Designing a minibinder against glycine cleavage system H protein

The starting design is a 93-residue minibinder that lays a strand and a helix against the glycine cleavage system H protein of Salinibacter ruber. All structures and binding effects described here are inferred by computation, not measured.

Target sequence: MDTPDDLYYTDDHEWLRVENGTATVGITDFAQSELGDIVFVELEPEGTKLGQDDIFGTVEAVKTVSELYMPVGGTITAINTELELSPEVVNEDPYGDGWMIEIELAAPDEAEELMGADAYAEVT

Starting design: HITLTVTPDVKPSKKGWKLDGLEAEIEVDEEDELTEEEKWERIREPFLELRDQIKALLAEYPKYSEESAKEVRRRADEIVRDFREKALAMLAQ

Modelled complex:
Amino acid sequence: MDTPDDLYYTDDHEWLRVENGTATVGITDFAQSELGDIVFVELEPEGTKLGQDDIFGTVEAVKTVSELYMPVGGTITAINTELELSPEVVNEDPYGDGWMIEIELAAPDEAEELMGADAYAEVT
Amino acid sequence: HITLTVTPDVKPSKKGWKLDGLEAEIEVDEEDELTEEEKWERIREPFLELRDQIKALLAEYPKYSEESAKEVRRRADEIVRDFREKALAMLAQ
Repeated sequence: MDTPDDLYYTDDHEWLRVENGTATVGITDFAQSELGDIVFVELEPEGTKLGQDDIFGTVEAVKTVSELYMPVGGTITAINTELELSPEVVNEDPYGDGWMIEIELAAPDEAEELMGADAYAEVT
Repeated sequence: HITLTVTPDVKPSKKGWKLDGLEAEIEVDEEDELTEEEKWERIREPFLELRDQIKALLAEYPKYSEESAKEVRRRADEIVRDFREKALAMLAQ
């Protein structure tokens, strides 16, 4: 499984890419492989303010539904609108085109509580 | 015969309880006219209602305890049983 070295990871298999007070969130290659073919992604809209571990969306695969949890607190500033028509992009490119939300970080230090790539690889 | 197995993946969290995932498996003993996708489409709406019911149940227990674990399990089993009866009836049509 691919586990990029420049990301933070959660026990819920979300990844976080931090860039100067903002961040991008998606699910890991492990998570998409465990879910199977993703057929629907629903995300909270831009402007939604969420805390760490709040739900920001839902992923449906055939016979499976999973909630998406905030790795860190923040306000959603963008959603990946491509996922409405092409949710399978999450399976194909989970760390790139399969991104889900961008957020303005509420508390940047929360990212330091998350796993790095080596720690995440040990639990998957 | 139709067998329907439902697996909610519930675990403790900082906010009490978390629903990691919810999966349904449908097995038919005899040759079946419906594809897996068609069977899923018949039960998708009540399956999402089940997800919402379990989320609402978990929200009633904002802190983990041995007592809450027993009650969450008992009530989740009731919710799953009700879904299972509804879904099996819909699949038998």

The binder's fourth strand pairs with the target's backbone at Lys63 and Val65. Alongside it, the binder's first helix covers those two side chains and reaches target Glu60 and Glu67. Lysines earlier in the binder chain meet an acidic patch formed by target Asp12, Asp53 and Asp54. Each variant is made from the running best, initially this design, and compared with it.

1. The first edit is Phe47 to Leu, in the binder's first helix, where the ring rests on target Lys63 and Val65. Predicted binding is essentially unchanged, and the edit is not kept. Leucine holds on to Val65 but loses Lys63, which gains a salt bridge with binder Glu23. A smaller hydrophobic side chain seems adequate, with some rearrangement of its neighbours.

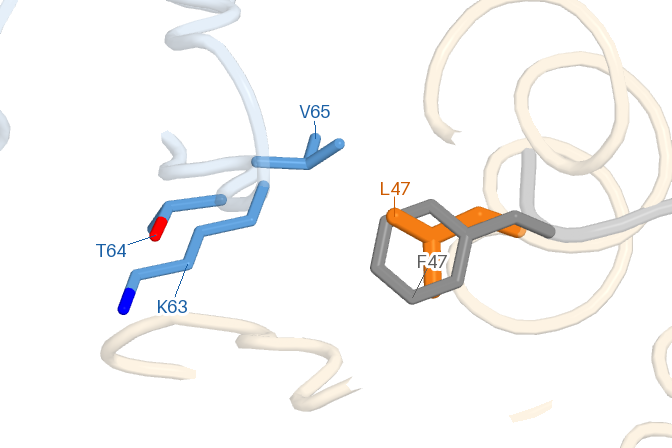
Phe47 to Leu beside target Lys63, Thr64 and Val65, with the old side chain gray, the new one orange and target residues blue. Here and below, any dashes link polar atoms that lie close in one sampled model; the description keeps to bonds found in a majority of the models.

2. Phe47 to Glu replaces the same ring, over target Lys63 and Val65, with an acid. This variant scores far below the running best and has no reliable bound model. Since leucine is tolerated, the likely problem is placing a charge against the target's nonpolar Val65, more than losing the ring.

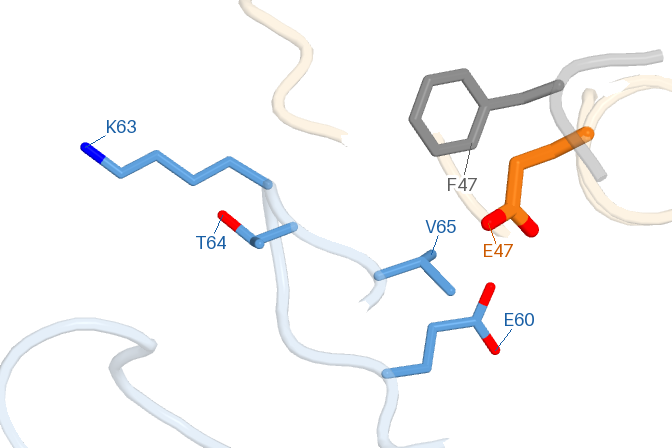
Phe47 to Glu, with target Glu60, Lys63, Thr64 and Val65.

3. Leu22 to Phe enlarges a residue of the fourth strand that both touches target Val65 and shares a backbone hydrogen bond with it. Predicted affinity decreases sharply, and the binder cannot be placed with confidence. The rigid ring may crowd the site and prevent the strands from pairing.

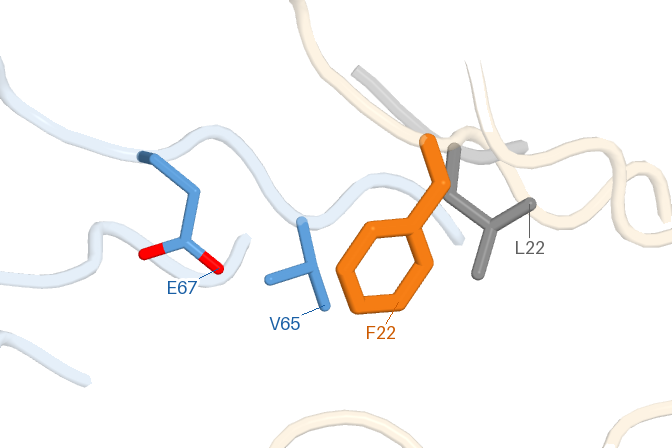
Leu22 to Phe, near target Val65 and Glu67.

4. Leu48 to Glu alters a side chain of the first helix that lies against target Glu60. The edit is predicted to be severely damaging. There is no trustworthy complex to inspect, but repulsion between neighbouring carboxylates is a plausible cause.

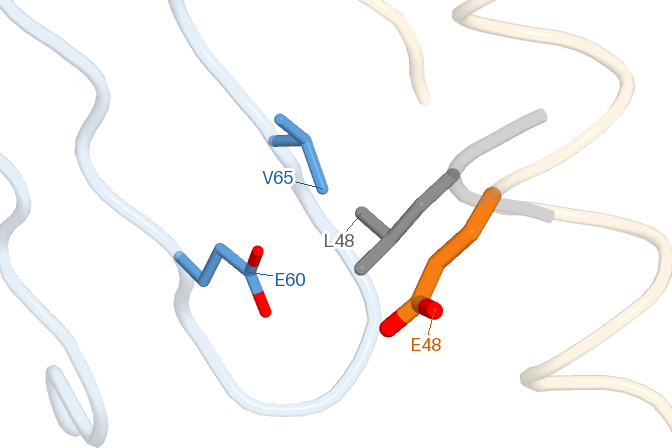
Leu48 to Glu, with target Glu60 and Val65.

5. Lys15 to Asp reverses a charge in a binder loop. The lysine forms a salt bridge with target Asp54 and a hydrogen bond to the backbone of target Gln52. Predicted binding is greatly reduced, leaving the bound arrangement uncertain. Aspartate cannot supply the lysine's interactions, and the acidic patch probably repels it.

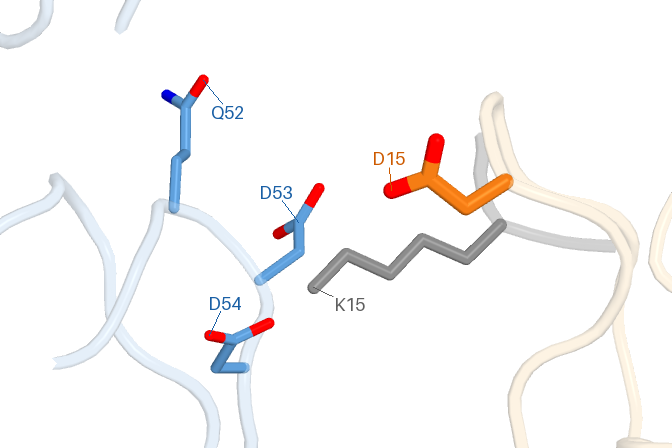
Lys15 to Asp, beside target Gln52, Asp53 and Asp54.

6. Glu31 to Asp shortens a loop residue that has no lasting contact with the target. The variant scores level with the running best and is set aside. Aspartate makes no stable contact either, so keeping the charge at a site outside the interface presumably changes little.

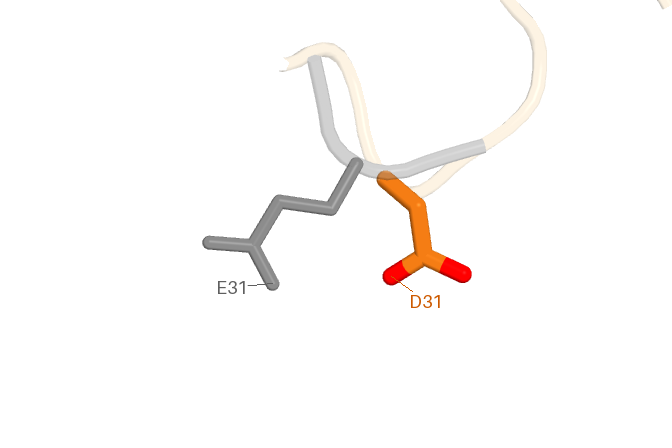
Glu31 to Asp, with no target residue near enough to show.

7. Leu19 to Val falls in the third strand, where the leucine's backbone hydrogen-bonds to target Tyr69. Predicted affinity decreases, and no dependable bound structure emerges. A backbone contact alone does not explain this, though a shorter, beta-branched side chain might alter how the strand sits.

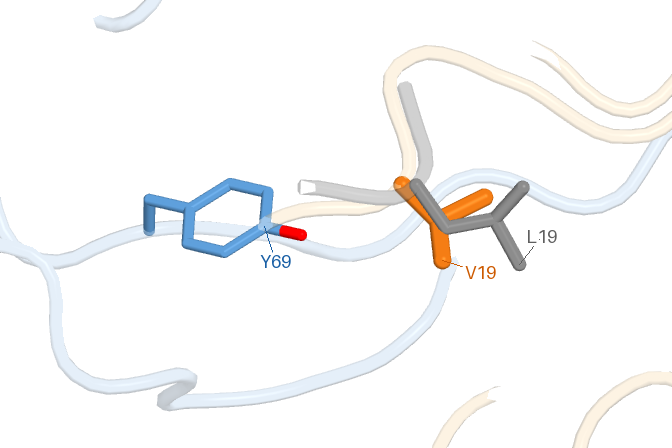
Leu19 to Val, next to target Tyr69.

8. Arg44 to Asn puts a short, neutral side chain in the first helix, where arginine forms a salt bridge with target Glu60. The variant scores well below the running best, by a large margin, and its placement on the target is unresolved. Asparagine has neither the charge nor the reach of arginine, which suggests that the salt bridge helps anchor the helix.

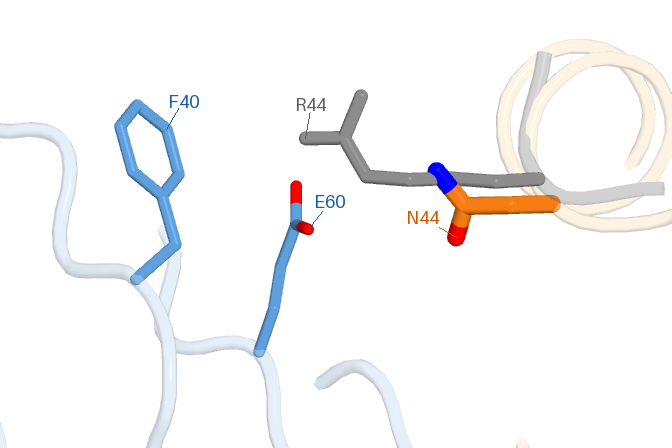
Arg44 to Asn, with target Phe40 and Glu60.

9. Ala24 to Gln lengthens a residue of the fourth strand whose backbone pairs with target Lys63. The edit is predicted to be tolerated, but is not carried forward. Glutamine preserves the pairing, leans on Lys63 and hydrogen-bonds to the backbone of target Val62. Binder Leu22 and Trp40 lose packing contacts, however, so gains and losses may cancel.

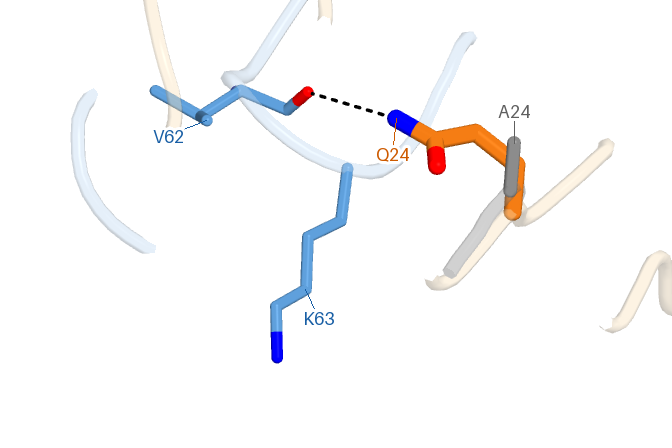
Ala24 to Gln, beside target Val62 and Lys63.

10. Lys18 to Met removes a charge from the third strand. The lysine lies against target Asp12 and Tyr69 and forms salt bridges with target Asp12 and Asp53. Predicted affinity decreases steeply, with no convincing model of the complex. Methionine is similar in size, so the missing positive charge is the likely cause.

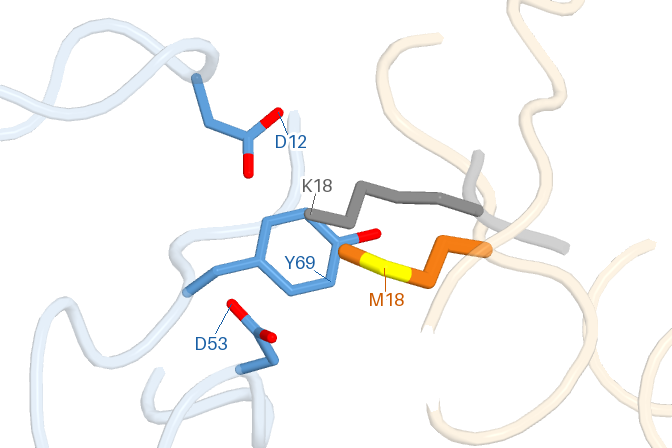
Lys18 to Met, among target Asp12, Asp53 and Tyr69.

11. Arg51 to Tyr changes a residue of the first helix that touches target Val65 and forms a salt bridge with target Glu67. Predicted binding is strongly reduced, and the modelled position of the binder is unreliable. Tyrosine cannot make the salt bridge, and its ring may fit poorly where a flexible chain lay.

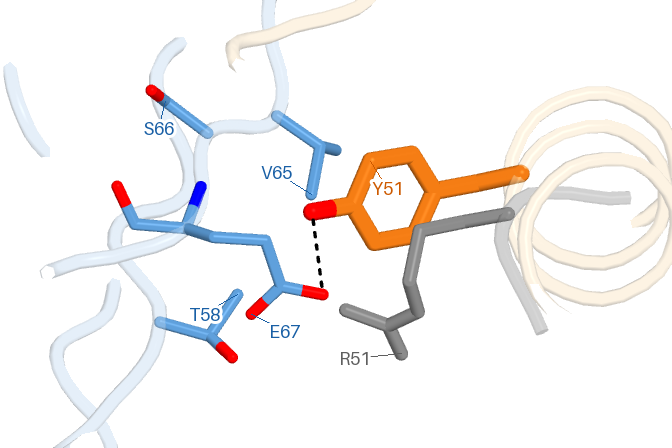
Arg51 to Tyr, with target Thr58, Val65, Ser66 and Glu67.

12. Asp20 to Ile lies in the loop between the third and fourth strands. The aspartate makes a backbone hydrogen bond to target Ser66 and sits close to target Asp12. Predicted binding is improved, and this variant becomes the running best. Isoleucine's backbone now pairs with that of target Glu67. Relief of repulsion between the two aspartates is a likely reason, although the new hydrogen bond may also contribute.

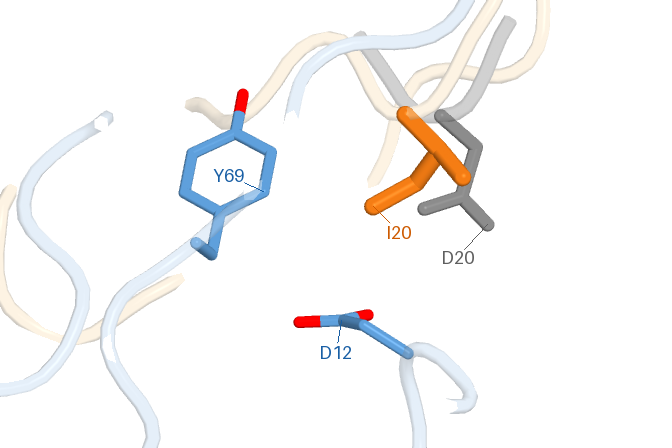
Asp20 to Ile, near target Asp12 and Tyr69.

13. Glu45 to Asp, made with Ile20 in place, shortens a residue of the first helix that does not consistently touch the target. Predicted affinity stays about the same, so Glu45 remains. The aspartate also stays clear of the interface, which probably explains the indifference.

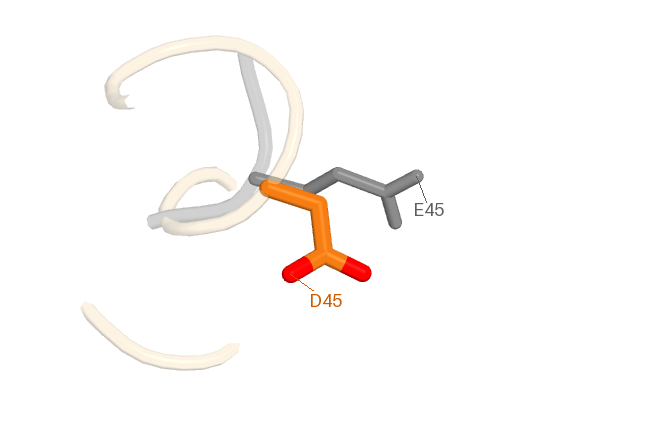
Glu45 to Asp, with no target residue close enough to draw.

14. Gly21 to Pro changes the loop residue just before the fourth strand, where glycine only grazes target Val65 and Ser66. The variant scores far above the running best and replaces it. Proline nestles against Ser66, binder Lys11 gains a hydrogen bond to the backbone of target Asp11, and binder Ile26 meets target Lys63. The backbone bond from binder Ile20 to target Glu67 is lost, as is the salt bridge from binder Glu25 to target Lys63. Besides adding packing, proline may hold the loop in a shape suited to binding.

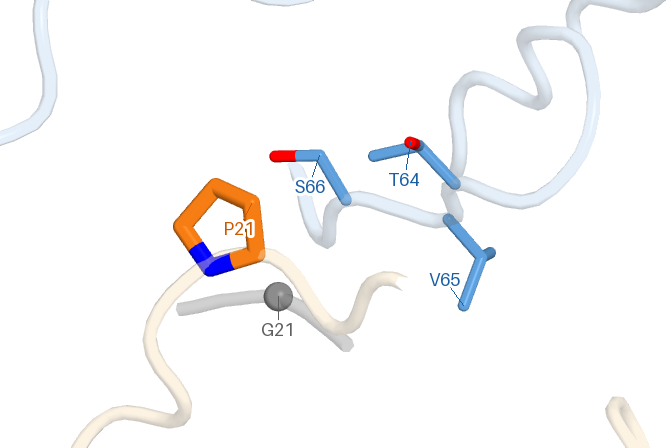
Gly21 to Pro, beside target Thr64, Val65 and Ser66.

15. Glu37 to Asn, made on the design carrying Ile20 and Pro21, neutralises a residue of the first helix that just brushes target Val62. Predicted binding is about unchanged, and the edit is dropped. Asparagine makes the same faint contact, suggesting that this charge matters little.

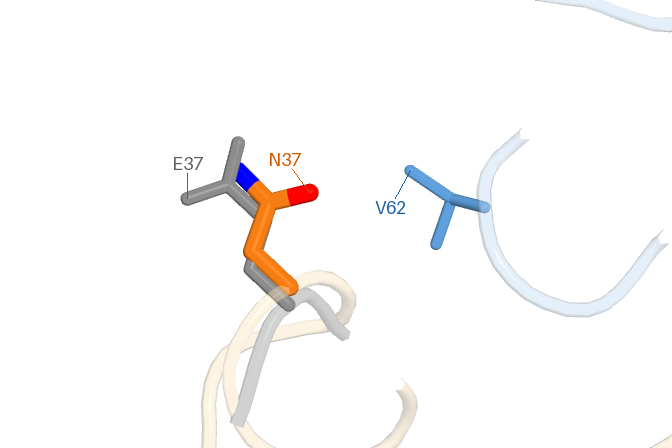
Glu37 to Asn, near target Val62.

16. Ser13 to Gly removes a loop side chain in marginal contact with target Asp53. This variant scores below the running best, so serine stays. Glycine still skims Asp53, and binder Lys14 and Lys15 gain packing against target Asp53 and Asp54, respectively. These contacts do not explain the decline, but a more flexible loop could cost more to order on binding.

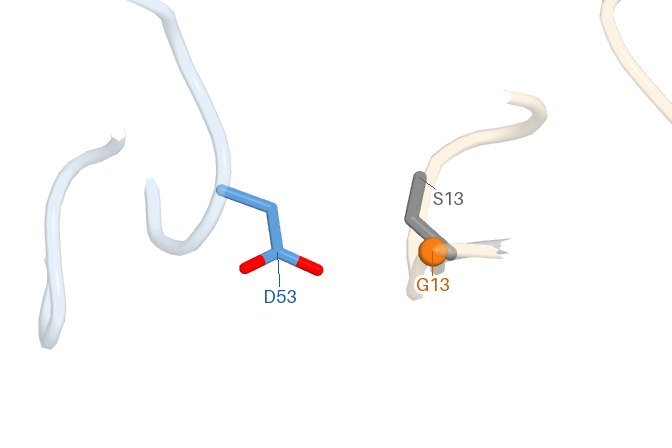
Ser13 to Gly, next to target Asp53.

17. Glu37 to Arg reverses the charge of the helix residue at the fringe of target Val62. The edit is predicted to be tolerated, and the running best stands. Arginine lightly touches target Val39 and Val62, while binder Lys11 gains a salt bridge with target Asp11 and binder Ser13 settles against target Asp53. Acidic, neutral and basic residues fare alike here, probably because the position is peripheral.

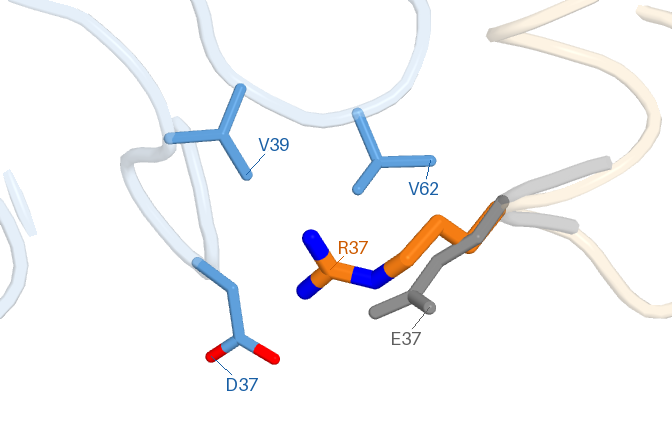
Glu37 to Arg, with target Asp37, Val39 and Val62.

The best design overall carries two edits, Asp20 to Ile and Gly21 to Pro. Its predicted binding is greatly improved over the start, and its interface is modelled with confidence.

Final design: HITLTVTPDVKPSKKGWKLIPLEAEIEVDEEDELTEEEKWERIREPFLELRDQIKALLAEYPKYSEESAKEVRRRADEIVRDFREKALAMLAQ

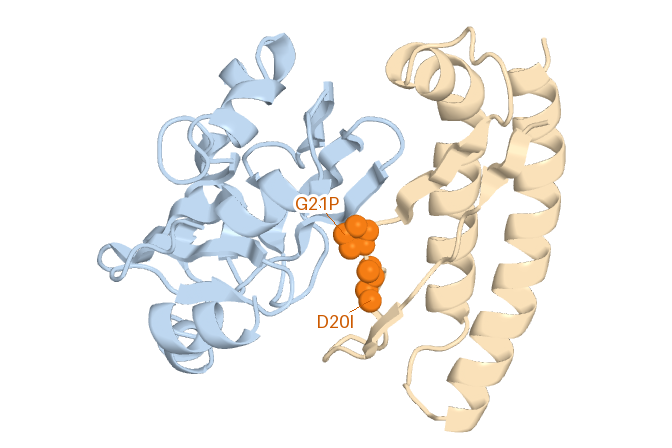
The whole final complex, with the target pale blue, the binder pale orange and the changed side chains, Ile20 and Pro21, as orange spheres.

For this target, the predictions favor a paired strand flanked by positive charges. The backbones of binder Leu22 and Ala24 pair with target Val65 and Lys63. Binder Lys15 and Lys18 meet the acidic patch of target Asp12, Asp53 and Asp54, while binder Arg44 and Arg51 reach target Glu60 and Glu67. Long, basic side chains are favored at all four positions, though each is compared with only one alternative. Binder Lys11, Lys14, Trp40 and Lys55 also line the modelled interface, but their contributions are untested.

Around the target's Val65 and Glu60, the predictions favor nonpolar binder residues of suitable size: phenylalanine or leucine at 47, and leucine at 22 and 48. Leading into the paired strand, they favor leucine at 19, isoleucine over an acid at 20, and proline over glycine at 21. They disfavor acids at binder positions 15, 47 and 48, aromatic replacements at 22 and 51, and glycine at 13. The edits at outlying positions 31, 37 and 45 offer no predicted gain.